The target was Archease from Candidatus Woesearchaeota archaeon.

Target sequence: MEKYRFFEHTADMKFQAYGKSLEEAFSNAALALTDVIVEVKEVEQIIKKEIIIESEDKKALLYDFLEKFLYFMDAEHFVISKIISLNIEKGKKFRLTANVSGNVGLDKYSFKRHVKAVTYNDMIIDEKPENVMIQVVLDL

Starting binder sequence: NYEELDELLDEVTEEFEEEYEREENFDLEAFIREQLREIGLLDEEEIEEVLESFEEHFETVREKKIPEIRRMLQLRVARMIVREVYRRLANQ

Backbone model:
């Protein structure tokens, strides 16, 4: 007979990322996510990757974009250092194309926190001319 | 509705954690099949087509030898597949 049981409770992390364009704000959101997990400024620019994502709307695009970096860390030990370029265009769906640089060997860098998932909770994309703000809540 | 999706993904996570601890030989694809059946929007042929389209992800999971890394990646892949299917069907 079980005497007692603990249930994991996930802490949340909220951040806001800013830019003069949607592309810049998305780029800064990716850097913010990485900086939650490691010291992003320590990450060397050794390896380049191209990312192509299509999603139904801008929130889904942001979610899928940020989740891609969590996948890269888990699957390939890859950590970004910089967003070299990022373009978002609207066709039938939104299409994001990014070129990023970083390095393999996540364990080389100062670990801060684990991120379990990106969430849609309190997600905001506020697009004003020359003043875009993105808010994301992460499940830690 | 994104609130519903977040709730669905939280349920996937909870069920994953319970089944992963219970089963000595956790089967990720079987788990995902069950989750997709519970959504009830796909028949068995469609479910298999979805799983086939993510074969590269399943291969990546199988390559991981460190148990905690493999566990985290399994959960991430399960959430990814369920999320993708839900969003496609909710837009139909």
């Amino acid at each position: 007979m079980e005497k007692y049981r603990f249930f994991e409770h996930t802490a949340d992390m909220k951040f806001q990322a800013y830019g003069k364009s949607l592309e810049e704000a998305f780029s800064n959101a990716a850097l913010a996510l990485t900086d939650v997990i490691v010291e992003v400024k320590e990450v060397e620019q050794i390896i380049k990757k191209e990312i192509i994502i299509e999603s139904e709307d801008k929130k889904a695009l942001l979610y899928d974009f940020l989740e891609k970096f969590l996948y890269f860390m888990d699957a390939e030990h890859f950590v970004i250092s910089k967003i070299i370029s990022l373009n978002i265009e609207k066709g039938k769906k939104f299409r994001l194309t990014a070129n990023v640089s970083g390095n393999v060997g996540l364990d080389k860098y100062s670990f801060k926190r684990h991120v379990k998932a990106v969430t849609y909770n309190d997600m905001i994309i506020d697009e004003k001319p020359e003043n875009v703000m993105i808010q994301v809540v992460l499940d830690l | 509705n994104y609130e519903e999706l977040d709730e669905l993904l939280d349920e996937v996570t909870e069920e994953f954690e319970e089944e992963y601890e219970r089963e000595e030989n956790f089967d990720l694809e079987a788990f995902i099949r069950e989750q997709l059946r519970e959504i009830g929007l796909l028949d068995e042929e469609e479910i298999e087509e979805v799983l086939e389209s993510f074969e590269e992800h399943f291969e990546t999971v199988r390559e991981k030898k460190i148990p905690e890394i493999r566990r985290m990646l399994q959960l991430r892949v399960a959430r990814m597949i369920v999320r993708e299917v839900y969003r496609r069907l909710a837009n139909q």

All structures and effects described here came from computational prediction, not measurement, and may not reflect real binding.

## Y2W

The first variant carried Y2W in helix 1 of the binder, where the tyrosine had hydrogen-bonded to target D57 and rested against both D57 and Y120. After this edit, the binder was predicted to hold the target more loosely than the reference, meaning the best design so far, which here was the starting sequence. W2 touched Y120 but no longer D57, while binder R87 exchanged its salt bridge to target E56 for contact with A60. The bulkier indole may have fitted poorly beside these target loops, and the edit was dropped.

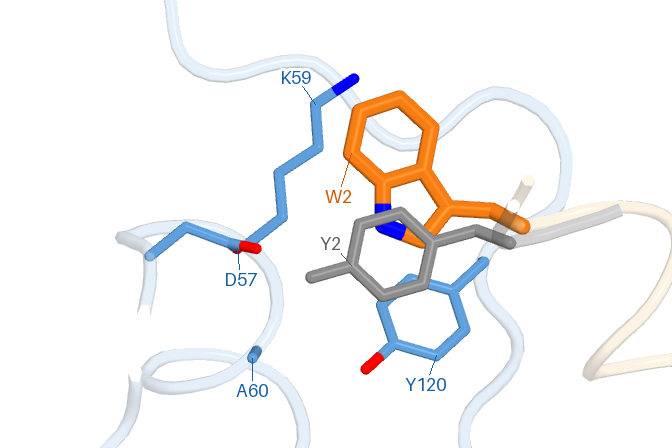
Y2W with target D57, K59, A60 and Y120, showing the old side chain in gray, the new one in orange and the target residues in blue. These views use one predicted model apiece and draw its polar contacts as dashes; the text follows the consensus of the predictions, so the two can differ.

## L73W

L73W replaced a leucine in binder helix 4 that lay against target Y71, D74 and A75. In terms of predicted binding, the edit made the binder far inferior to the reference. No reliable bound arrangement emerged, so the tryptophan's contacts could not be described. A plausible inference was that the space against this target helix was too confined for a large, rigid ring. L73 was retained.

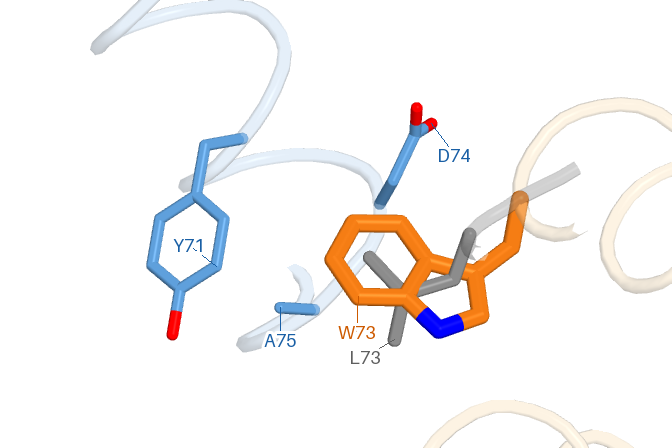
L73W with target Y71, D74 and A75.

## M72R

The neighboring binder residue, M72, only grazed target D74 and H114, and was changed to arginine. The M72R variant engaged the target more strongly than the reference did in the prediction. R72 formed a salt bridge with D74. Elsewhere, binder E17 paired with target K116, and binder R87 lost its bridge to E56. The gain probably came from placing a positive charge within reach of a carboxylate that methionine had scarcely used. This variant became the reference.

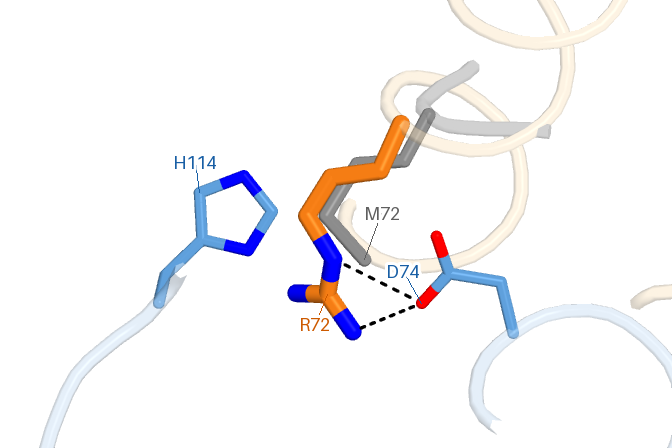
M72R with target D74 and H114.

## Y2R

Y2R put arginine in place of the binder tyrosine that contacted target Y120 and hydrogen-bonded to D57. When introduced into the reference, the edit impaired predicted binding. R2 nevertheless formed a salt bridge with D57 and lay against target K59 and Y120. The cost of confining a long, charged side chain beside the like charge of K59 may have outweighed the new ion pair. The edit was not kept.

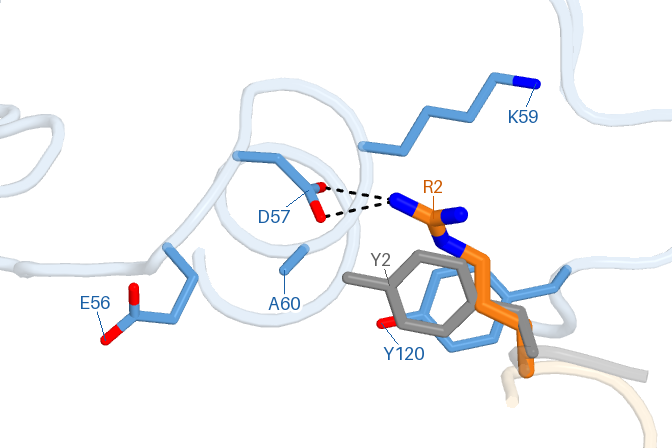
Y2R with target E56, D57, K59, A60 and Y120.

## H57E

In helix 3 of the binder, H57E altered a residue that leaned on target Y71. It seemed from the model that this variant bound about as strongly as the reference. E57 leaned on Y71 as well, suggesting that the contact required neither an imidazole ring nor a particular charge. The reference kept H57.

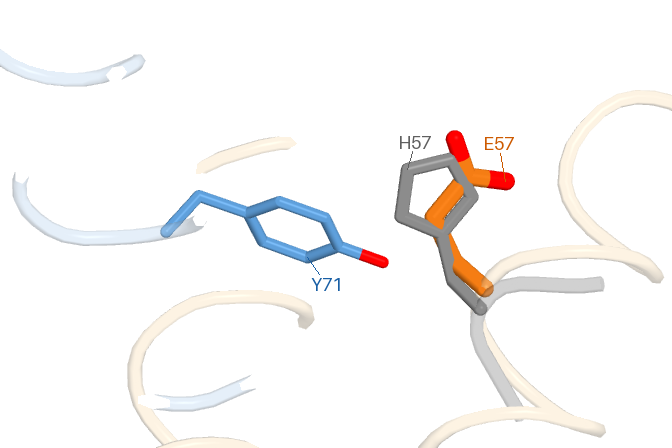
H57E with target Y71.

## K64M

K64M lay in the binder loop preceding helix 4, where the lysine had touched target A75 and hydrogen-bonded to its backbone. After the edit, the binder was expected to grip the target more tightly than the reference did. M64 gave up the A75 contacts and settled against target H77. A flexible, nonpolar side chain on the histidine ring may have been worth more than the hydrogen bond, since a lysine must shed water to approach a partner. The variant, carrying both M72R and K64M, became the reference.

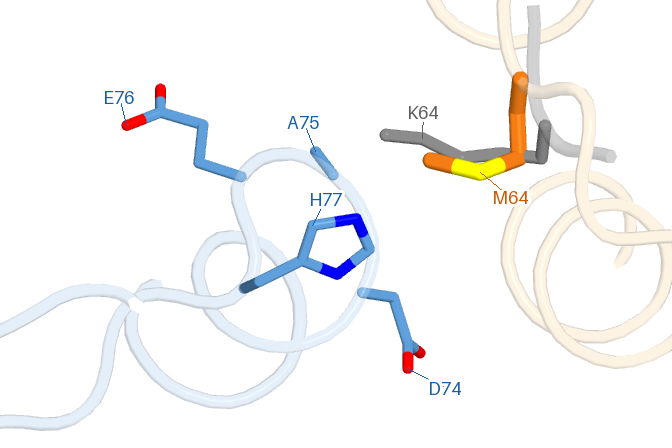
K64M with target D74, A75, E76 and H77.

## S53E

S53E changed a serine in binder helix 3 that had no persistent contact with the target. As far as computed binding was concerned, the edit left the binder on par with the reference. The glutamate also stayed clear of the target, which probably explained the lack of effect. A salt bridge from binder R76 to target E67, seen in the starting design but not in the reference, reappeared without evident benefit. The edit was set aside.

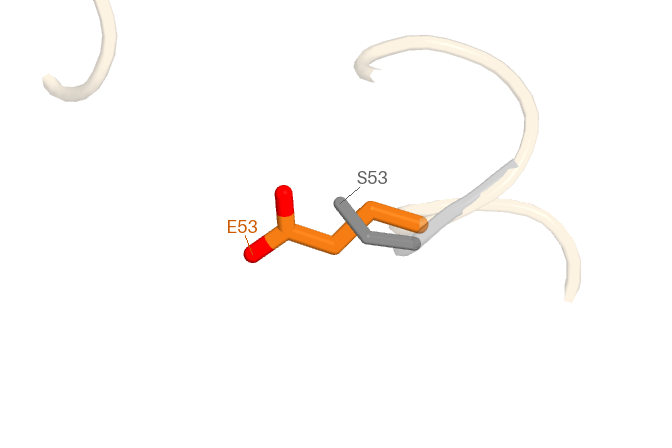
S53E, with no target residue near enough to be drawn.

## R76N

R76N shortened a well-connected side chain in binder helix 4. The arginine had rested on target L70, paired with D74 and donated hydrogen bonds to the backbone of V115 and K116. The modelled variant engaged the target less strongly than the reference did. N76 merely brushed target E67, L70 and Y71. Asparagine presumably lacked both the charge to pair with D74 and the length to reach the backbone beyond it, and R76 was retained.

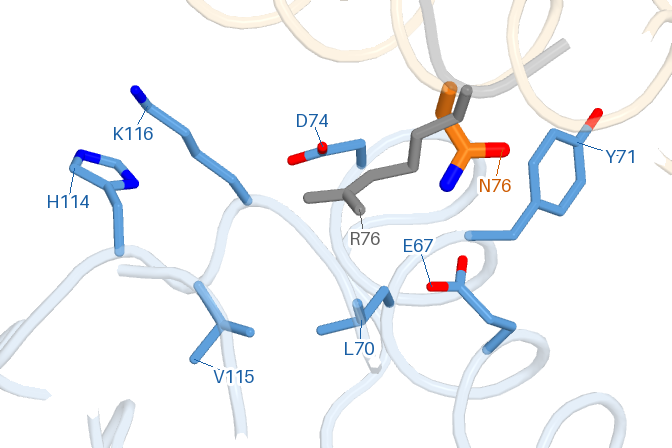
R76N with target E67, L70, Y71, D74, H114, V115 and K116.

## Y2A

Y2A removed the ring and hydroxyl through which binder Y2 met target D57 and Y120. When introduced, it had no appreciable effect on predicted binding. A2 still touched Y120, and binder R83 gained a hydrogen bond to the same target residue. The bond to D57 thus appeared dispensable, which suggested that tryptophan and arginine had suffered more from their own bulk or charge than from the absence of tyrosine. The reference was unchanged.

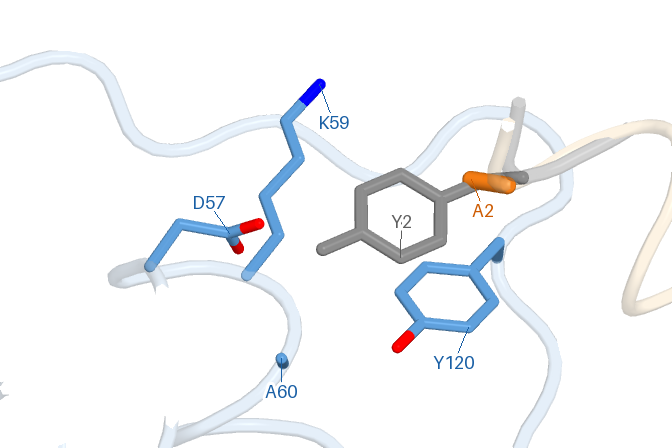
Y2A with target D57, K59, A60 and Y120.

## R87L

R87L replaced an arginine near the end of binder helix 4 that, in the current reference, formed salt bridges with target E56 and D64 and a hydrogen bond with Y120. This variant appeared, by prediction, to bind about as strongly as the reference. L87 made no lasting contact, but binder R83 acquired hydrogen bonds to target Y120 and the backbone of A60. These may have compensated, or the original bridges may have been too exposed to water to contribute much. The edit was not carried forward.

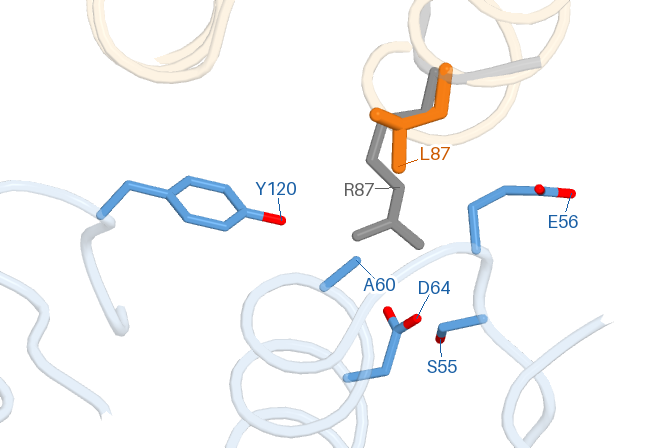
R87L with target S55, E56, A60, D64 and Y120.

## I69R

I69R affected a residue early in binder helix 4, where the isoleucine now sat against target D74. After the edit, the modelled binder held the target about as tightly as the reference did. R69 lay against target H77 instead of pairing with D74, and binder R76 regained its bridge to E67. Meanwhile, binder M64 lost contact with H77, and binder I66 with target L106. These gains and losses may have cancelled, and I69 stayed.

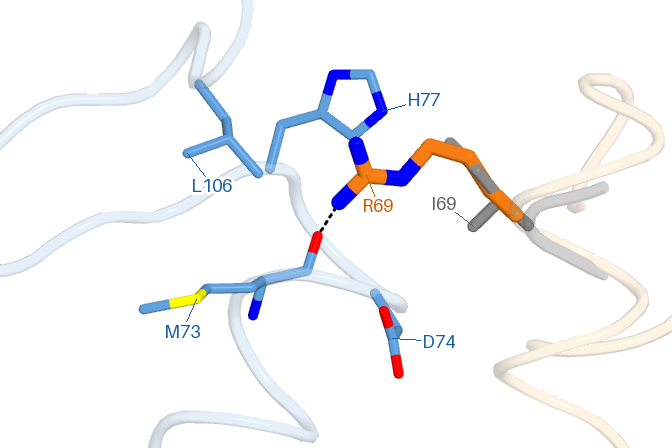
I69R with target M73, D74, H77 and L106.

## R87Y

R87Y placed an aromatic residue where binder R87 had linked target E56, D64 and Y120. For predicted binding, this made the binder comparable to the reference. Y87 rested on target A60 and D64 and hydrogen-bonded to D64 and Y120, while binder Y2 picked up a contact with K59. Since arginine, leucine and tyrosine all fared alike, the position probably contributed little that depended on its side chain. R87 remained.

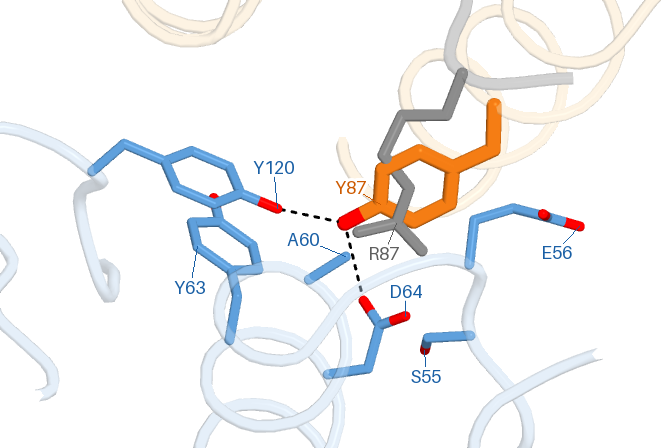
R87Y with target S55, E56, A60, Y63, D64 and Y120.

## L73M

L73M exchanged the binder leucine on target Y71, D74 and A75 for an unbranched hydrophobic residue of similar size. In the prediction, the variant engaged the target less strongly than the reference did. M73 kept Y71 and A75 but lost D74. Binder T60 also parted from target A75, and M64 from H77, while R76 lost its bond to the V115 backbone and regained E67. The branched shape of leucine may therefore have helped to seat the surrounding residues. The edit was discarded.

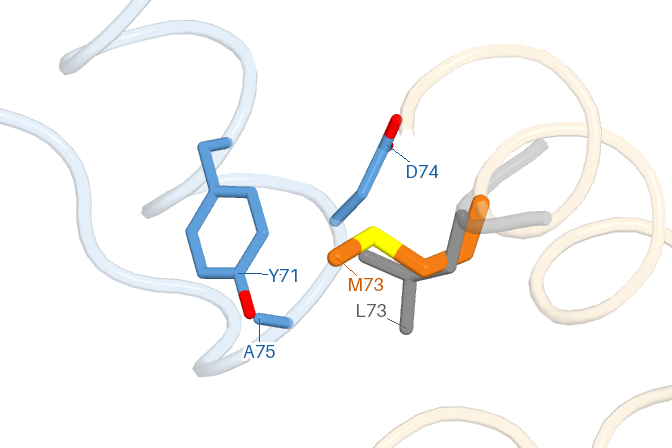
L73M with target Y71, D74 and A75.

## L73D

L73D substituted a short, acidic side chain for the same binder leucine, facing target Y71, D74 and A75. Its introduction severely impaired predicted binding, and the binder could no longer be placed on the target with confidence. Aspartate would have removed a nonpolar contact and brought a negative charge next to D74. Together with the tryptophan and methionine variants, this implied a site selective for size, shape and hydrophobicity. L73 was again retained.

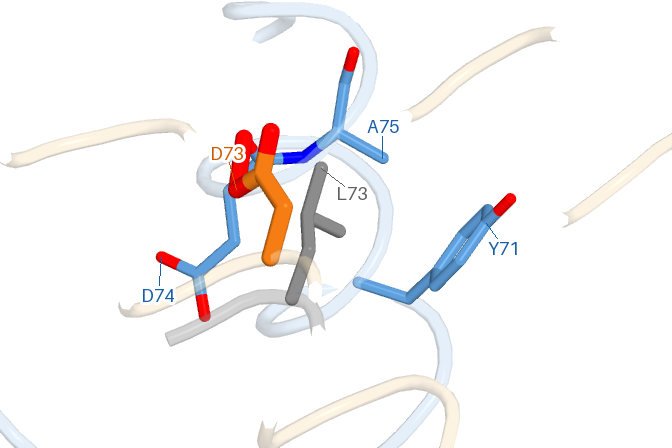
L73D with target Y71, D74 and A75.

## D6N

In binder helix 1, D6N neutralized an aspartate that touched target T119 and Y120 and hydrogen-bonded to the backbone of Y120 and N121. The computed binding of this variant seemed about as strong as that of the reference. N6 preserved only the interactions with Y120. Elsewhere, binder Y2 met target K59, L75 met K116, and R79 hydrogen-bonded to Y63. The negative charge was apparently not essential, perhaps because an amide could also bond to the backbone. The reference kept D6.

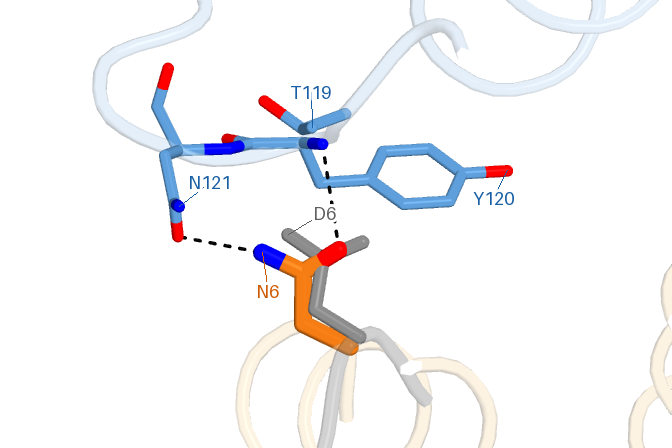
D6N with target T119, Y120 and N121.

## R79K

R79K preserved the charge of a residue in binder helix 4 that made only glancing contact with target Y63, A117 and V118. After this edit, the binder was predicted to hold the target far more loosely than the reference did. K79 lightly touched target K116 and A117, and binder Y2 shifted its packing from D57 to K59. These small changes did not explain so large a loss. The edit was rejected.

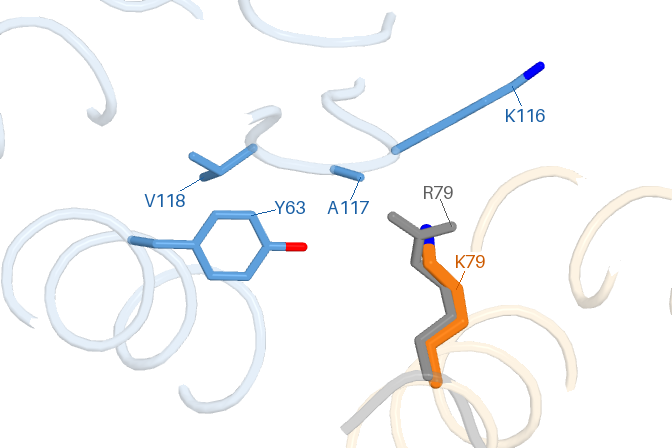
R79K with target Y63, K116, A117 and V118.

## I69A

I69A trimmed the binder isoleucine that rested on target D74. In terms of expected binding, the edit left the binder level with the reference. A69 only skimmed target D74 and H77, and binder R76 again paired with E67. As with arginine here, the result suggested that the isoleucine contact added little. The edit was not adopted.

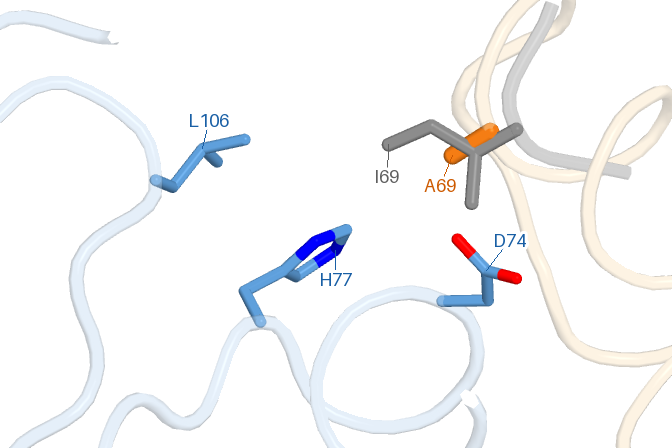
I69A with target D74, H77 and L106.

## The resulting design and the target's preferences

The best design overall carried M72R and K64M. It was predicted to bind far better than the starting sequence, and its interface was modelled with confidence.

Final binder sequence: NYEELDELLDEVTEEFEEEYEREENFDLEAFIREQLREIGLLDEEEIEEVLESFEEHFETVREMKIPEIRRRLQLRVARMIVREVYRRLANQ

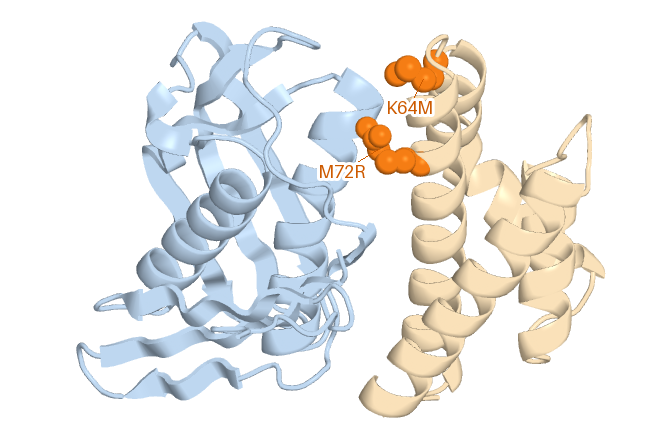
The whole final complex, with the target in pale blue, the binder in pale orange and the side chains that differ from the start as orange spheres.

The predictions favored an interface carried by binder helix 4 against the target surface around Y71, D74 and A75. They called for a compact, branched hydrophobe, leucine, at binder position 73, flanked by arginines at 72 and 76 that paired with target D74, with R76 also reaching the backbone of V115 and K116. They preferred methionine to lysine at binder position 64, beside target H77, and arginine to lysine at 79, although the reason for the latter was unclear.

Binder positions 6, 53, 57, 69 and 87 tolerated the replacements tried without predicted gain, and position 2 accepted either tyrosine or alanine. The predictions argued against tryptophan or arginine at position 2, a short neutral side chain at 76 and methionine at 73, and most strongly against lysine at 79 and a bulky or acidic residue at 73.